# An antibody Fv against ribosomal protein uS17

The target is uS17, a protein of the small ribosomal subunit, from Chloroflexota.

Target sequence: MTNKRRRLVGIVVKQSGEKTVSVKVTRTTKHRLYRKVLRVSEHYLVHDENNDVNIGDEVVIVESRPISKLKRWCVENVSRASSVQKTATLEDSED

Starting Fv: VH: EVQLQESGPSLVKPSQTLSLTCSVTGDSSYIFLLSWIRKFPGNKLEYMGYIDYDGDTDYHPSLKSRISITRDTSKNQYYLQLNSVTTEDTATYYCASSGISVWGAGTTVTVSS VL: DIVLTQSPATLSVTPGDSVSLSCRASQSIYRPLHWYQQKSHESPRLLIKYASRRLSGIPSRFSGSGSGTDFTLSINSVETEDFGMYFCQQGKELLLTFGGGTKLEIK

A model of the two together, with the target as the first chain:
């Protein structure tokens, strides 16, 4: 409510279930001891309620209440994919 | 919006290496995933492979021994290299972004003596 | 590795006919099966995603169905602009695969 939900940006790499995608998030960090920039990648199970994302999309994911044991993230938006224009609910004037 | 354009030779001799470039314009942001696809004269499509923003690649099993996909992020260019070509590699070659949602116009390559 | 088998290889029809194109997956892919149209000298165009979701701007005569391993693209009352190649594509795994295609041509 007053807490800001964490947001991450990543790429969709796999359809893991009916409404579940795997998102690769890469972050840069600085190694405390060596003072070098490191790239660290993690995979997240992410809920996609409307099946709006495609493999290869850049997505913003947001932390949410657990949907299942391993699924604590939801797709918030698709930031750089052409599929943004494909949302039928935004275009329901078509039918 | 992102625009993709393939470039390279239209004719390559058998046993040589095919080298193509995909140039990205329009949007200055990174391409998160860049794919190469080809269409054969019989209208069959083959997904050749991809490179992602981390530089990770994966390739179609039939091509793994002779394909390389690379990039130069400073030039917004992506490269396809296919070694030891034969006449069966004659095709129209496309690069695509966002999986395969945005396609280039394609470039036709003929492999012939 | 997910193999997609499309049938028939060629459909010869008269404008106004209704047709169905089949795509069969070698293993269950549930619903991320997408359909593309490619006309001569053009890049492929996405028609249907997730087996049955028609994209905005795609005529309502196009529809998709199926899940698991068996998928169908239907065109009700083919128009002259519909002739060309049709491909299915699996979107379950990042190394994507296409079906062999079905050519829709005028009889």
């Amino acid at each position: 409510m007053t807490n800001k939900r964490r947001r991450l940006v990543g790429i969709v790499v796999k359809q893991s279930g009916e409404k579940t995608v795997s998102v690769k998030v890469t972050r840069t960090t600085k190694h405390r001891l060596y003072r070098k920039v490191l790239r660290v990648s993690e995979h997240y199970l992410v809920h996609d309620e409307n099946n709006d994302v495609n493999i290869g999309d850049e997505v913003v994911i947001v932390e949410s209440r657990p949907i299942s044991k391993l699924k604590r993230w939801c797709v918030e938006n698709v930031s750089r994919a052409s599929s943004v224009q494909k949302t039928a609910t935004l275009e329901d004037s078509e039918d | 919006e992102v625009q993709l354009q393939e470039s390279g030779p239209s004719l390559v001799k058998p046993s040589q290496t095919l080298s193509l470039t995909c140039s990205v314009t329009g949007d200055s942001s990174y391409i998160f995933l860049l794919s190469w696809i080809r269409k054969f004269p019989g209208n069959k499509l083959e997904y050749m492979g991809y490179i992602d923003y981390d530089g990770d690649t994966d390739y179609h099993p039939s091509l793994k021994s002779r394909i390389s996909i690379t990039r130069d992020t400073s030039k917004n260019q992506y490269y396809l290299q296919l070694n030891s070509v034969t006449t069966e590699d004659t095709a129209t070659y496309y690069c695509a972004s966002s999986g395969i949602s945005v396609w280039g116009a394609g470039t036709t390559v003929t492999v012939s003596s | 590795d997910i193999v997609l088998t499309q049938s028939p290889a060629t459909l010869s029809v008269t404008p106004g006919d209704s047709v169905s194109l089949s795509c069969r997956a070698s293993q269950s892919i549930y619903r991320p099966l997408h359909w593309y149209q490619q006309k001569s000298h053009e890049s492929p165009r996405l028609l249907i995603k997730y087996a049955s979701r028609r994209l905005s701007g795609i005529p309502s005569r196009f529809s998709g169905s199926g899940s698991g391993t068996d998928f169908t693209l239907s065109i009700n009352s083919v128009e002259t602009e519909d002739f060309g190649m049709y491909f299915c594509q699996q979107g379950k795994e990042l190394l994507l695969t296409f079906g062999g295609g079905t050519k829709l041509e005028i009889k």

The site lies largely on strands and loops. It combines hydrophobic I11, V13 and I55 with basic K24 and R39, acidic E18 and E58, and polar Q15 and N51. Target residues carry no prefix, while binder residues are marked H: (heavy) or L: (light) and numbered sequentially along each chain.

All structures, and every verdict on whether binding rises, falls or holds, are computed rather than measured. The starting Fv is the current lead at the outset.

## Around Q15, E18 and I55

The first mutant is L:L55M + L:G91S. L:L55 has no stable partner on the target, and L:G91 grazes Q15 and I55. The pair is computed to be unfavorable. No reliable pose emerges, so contacts cannot explain the loss or assign it to either swap.

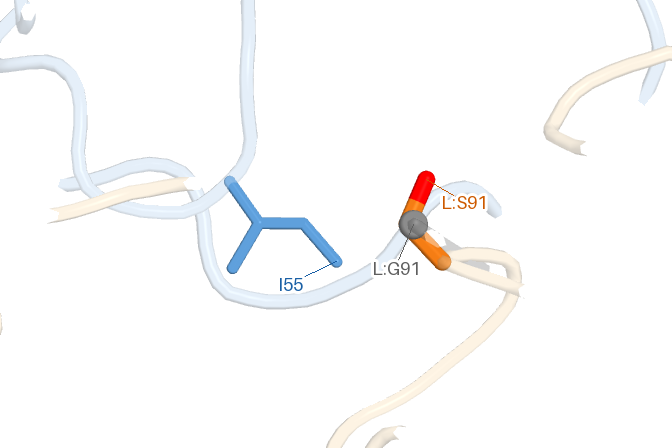
L:G91S beside I55, with the old side chain in gray, the new one in orange and the target in blue. These views use one predicted model apiece and draw its polar contacts as dashes; the text counts only contacts that most of the models share.

In H:L33H + L:K92L, the original leucine brushes G56, and the lysine shares a backbone-to-backbone hydrogen bond with Q15. This mutant is also computed to be unfavorable. Its placement is uncertain, and since leucine could in principle make the same backbone bond, the cause stays open.

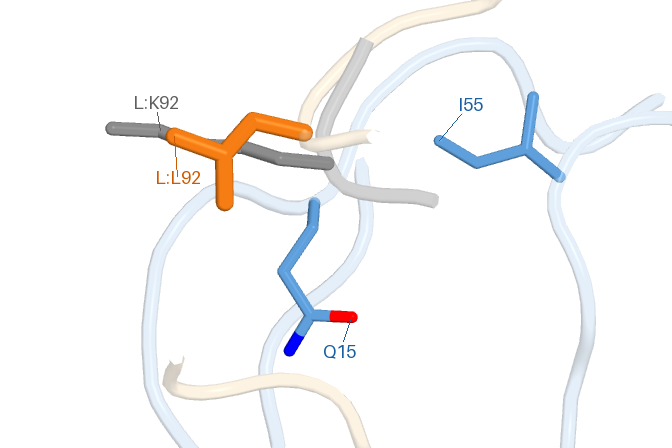
L:K92L with target residues Q15 and I55.

L:Y30W + L:L94F enlarges a tyrosine resting on E18 and a leucine lying against V13 and I55. The computed effect is unfavorable, with no dependable model of the complex. Crowding by one of the larger rings is a possible cause.

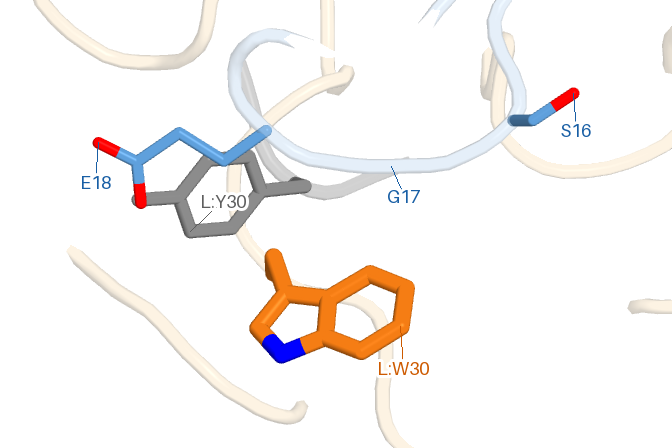
L:Y30W beside S16, G17 and E18.

H:D27N + L:Y30W combines the same swap beside E18 with one at an aspartate that lacks a lasting target contact. It is computed to be neutral and is not kept. L:W30 hydrogen-bonds to E18 and lies against E18 and N51, while H:N27 stays unengaged. Tryptophan seems tolerated, which makes L:L94F the likelier problem in the previous mutant.

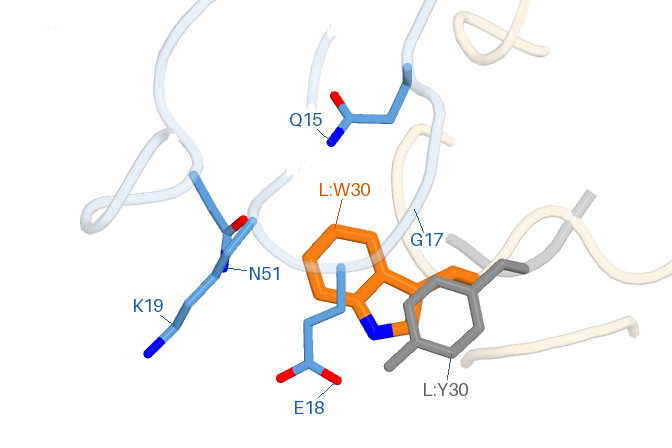
L:Y30W among Q15, G17, E18, K19 and N51.

L:Y30F removes the hydroxyl from the ring on E18. Predicted binding is about the same, so the current lead stands. The pose shifts and L:F30 meets G17 and E18, suggesting that the ring can serve without its hydroxyl.

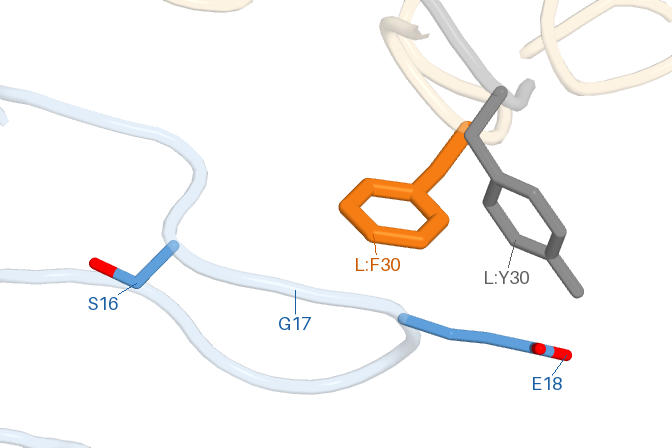
L:Y30F next to S16, G17 and E18.

## Around K24, I11 and G56

H:D56Y + L:G91R replaces an aspartate salt-bridged to K24 and the glycine that skims Q15 and I55. The combination is computed to be unfavorable and yields no trustworthy pose. Losing the charge pair could be responsible, as could forcing arginine into a glycine's space. Both mutants that alter L:G91 fare worse, but neither isolates it.

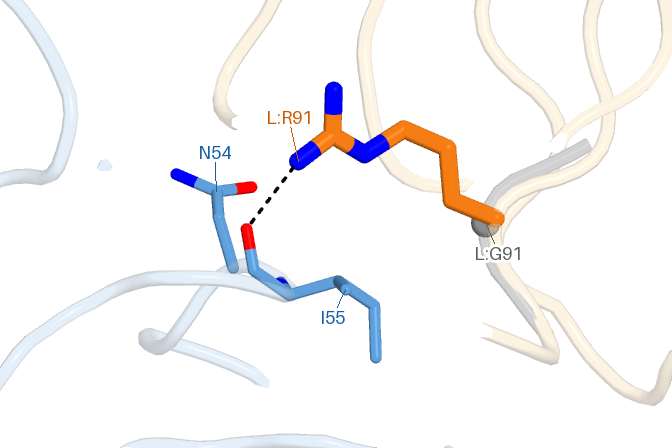
L:G91R near N54 and I55.

H:Y53V shrinks a CDR-H2 side chain that leans on I11. The swap is computed to be neutral and is set aside. Valine gives up I11 and only grazes R39, so the tyrosine's contact appears to add little.

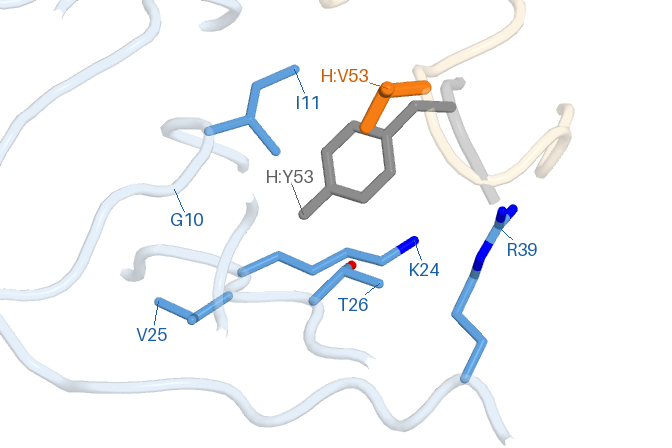
H:Y53V with I11, K24, T26 and R39 nearby.

H:S98Y puts a ring in CDR-H3, where serine lightly meets D57, A81 and S82. The computed result is neutral, and the starting Fv remains the current lead. In a shifted pose, H:Y98 covers I55 and G56 and L:Y30 reaches Q15, but L:Y50 loses its hydrogen bond to Q15. The gains and the loss may cancel.

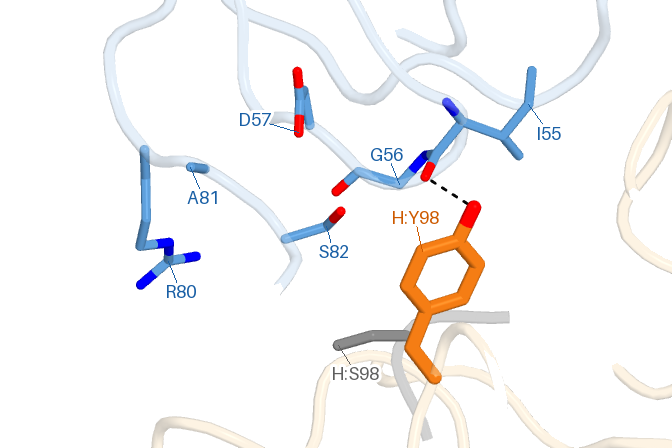
H:S98Y among I55, G56, D57, R80, A81 and S82.

## CDR-H1 facing I11 and E58

H:F32P replaces a phenylalanine that sits against I11 and E58. It is computed to be strongly favorable, and this mutant becomes the current lead. Proline keeps both contacts as the pose shifts. H:Y30 now rests on E58 and hydrogen-bonds to it, and H:S98 bonds to the G56 backbone, although L:L94 leaves V13. Proline is compact and restricts its own backbone, so it probably lets the loop settle where neighboring residues can reach the target.

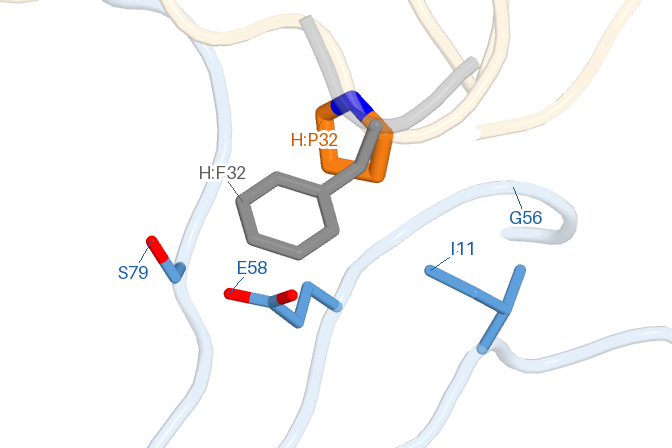
H:F32P near I11, G56, E58 and S79, with the old binder superimposed on the new pose.

On this background, H:L33F enlarges the adjacent leucine, which lies against G56. The swap is computed to be unfavorable. Phenylalanine touches both I11 and G56, and L:K49 gains a hydrogen bond to N54 as the pose moves. However, H:P32 loses I11 and H:Y30 lets go of E58. The ring seems to win its extra contact at its neighbors' expense.

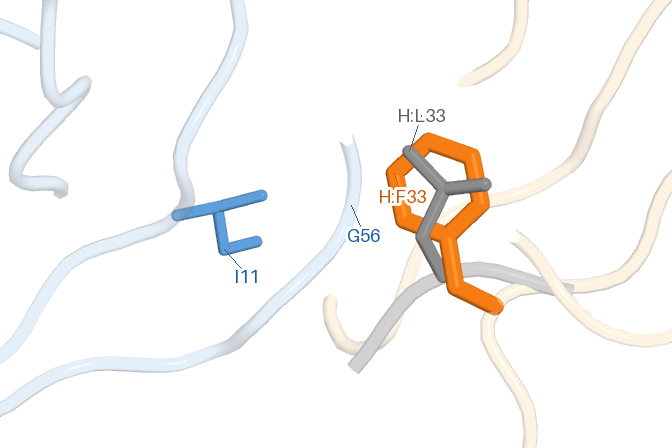
H:L33F beside I11 and G56.

H:P32L exchanges the proline on I11 and E58 for a larger, more flexible residue. This is computed to be strongly unfavorable, so proline stays. Leucine contacts I11, E58 and R80, and the altered pose adds contacts with S41, K14 and V13 elsewhere. Yet H:Y30 loses E58 and H:L33 loses G56. With both leucine and phenylalanine far behind proline, loop shape probably matters more here than hydrophobic bulk.

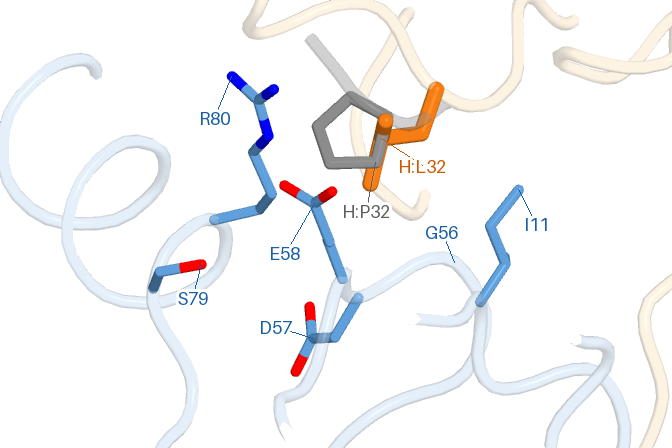
H:P32L with I11, G56, E58 and R80 around it.

## The E58 and N54 surfaces

H:Y53R + H:S101F changes the tyrosine on I11 and a CDR-H3 serine that just reaches A81. The pair is computed to be favorable, and both swaps join H:F32P in the current lead. H:R53 lies along I11 and E58, forms a salt bridge with E58 and hydrogen-bonds to the V9 backbone, while H:F101 rests on N54. L:L94 regains V13, but H:P32 leaves I11, and the bonds from H:S98 to G56 and L:Y50 to Q15 disappear. Arginine's long stem and charged tip plausibly suit a hydrophobic spot beside an acid, though neither swap can be credited separately.

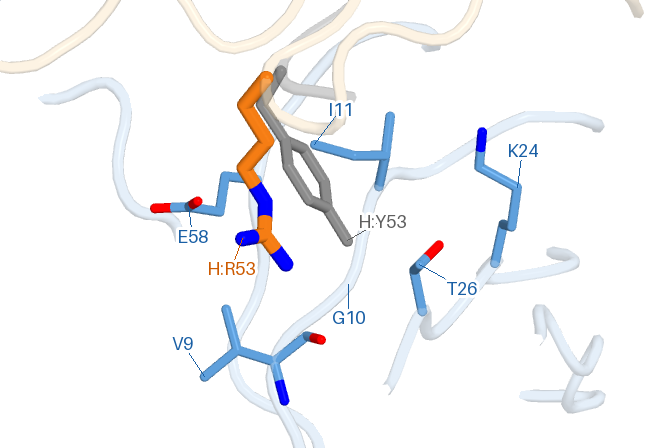
H:Y53R among V9, I11, K24, T26 and E58.

H:R53L + L:Y50W removes that arginine from V9, I11 and E58, along with a tyrosine that touches N51 and bonds to the V53 backbone. The mutant is computed to be neutral and is not adopted. H:L53 contacts only E58, and L:W50 lies against Q15 and N51. Elsewhere, H:D52 gains I11 and H:V102 gains V84, while L:G64 loses its backbone bond to S93. Either the new contacts compensate, or the salt bridge contributes less than its appearance suggests.

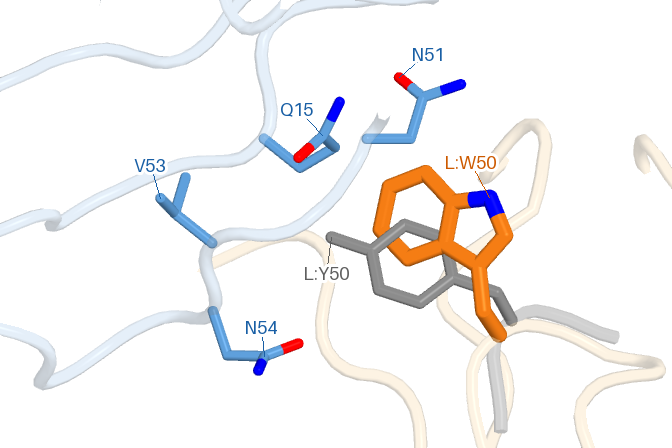
L:Y50W beside Q15, N51, V53 and N54.

## The light-chain rim

L:Y30F is now made on the current lead, where the tyrosine spans Q15, S16, G17 and E18. The computed effect is neutral, and tyrosine is retained. Phenylalanine covers the same stretch, again implying that the hydroxyl is dispensable.

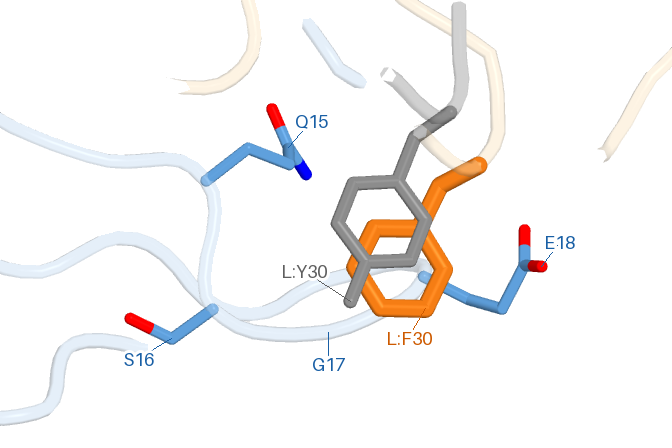
L:Y30F along Q15, S16, G17 and E18.

L:S56Q lengthens a CDR-L2 serine in faint contact with T89. It is computed to be neutral, leaving the current lead in place. Glutamine merely brushes T87, and the bond from L:G64 to S93 is lost. Both this position and that bond appear peripheral.

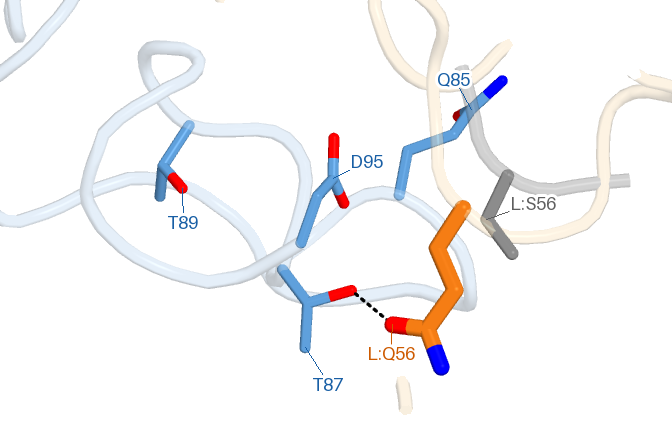
L:S56Q near Q85, T87, T89 and D95.

## The whole interface

The best design overall is H:F32P + H:Y53R + H:S101F. It is computed to be far more favorable than the starting Fv, and its interface is predicted with moderate confidence.

Final Fv: VH: EVQLQESGPSLVKPSQTLSLTCSVTGDSSYIPLLSWIRKFPGNKLEYMGYIDRDGDTDYHPSLKSRISITRDTSKNQYYLQLNSVTTEDTATYYCASSGIFVWGAGTTVTVSS VL: DIVLTQSPATLSVTPGDSVSLSCRASQSIYRPLHWYQQKSHESPRLLIKYASRRLSGIPSRFSGSGSGTDFTLSINSVETEDFGMYFCQQGKELLLTFGGGTKLEIK

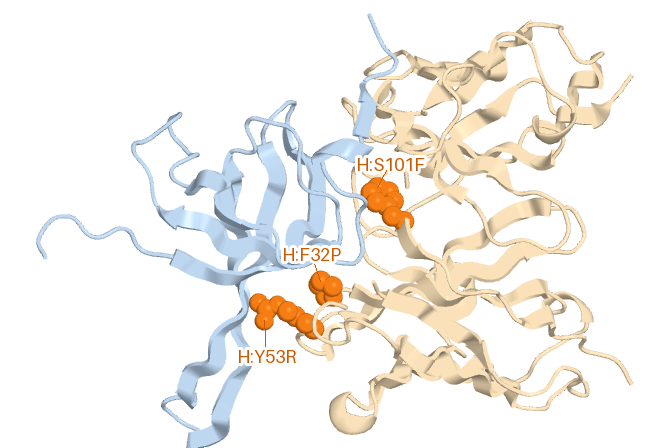
The final complex, with the target in pale blue, the binder in pale orange and the side chains from H:F32P + H:Y53R + H:S101F as orange spheres.

The predictions most clearly favor proline at H:32, facing E58, with leucine beside it on G56. They also favor the pairing of H:R53, across I11 and E58, with aromatic H:F101 on N54, although arginine is not shown to be essential.

The modelled interface also keeps acidic H:D52 and H:D56 at the basic K24 and R39 patch, H:D54 on T26, and aliphatic L:L94 and L:L96 over V13 and I55. L:Y50 and L:R53 bond to the backbone of the loop around N51, and the L:K92 backbone pairs with Q15. At L:30, each aromatic ring tried appears acceptable.

The swaps to avoid are leucine or phenylalanine at H:32 and phenylalanine at H:33. Paired swaps give weaker warnings against enlarging L:G91 or L:L94 and against removing the charge of H:D56. Extra contacts alone do not ensure better predicted binding, and this surface seems to prefer side chains that let their neighbors stay seated.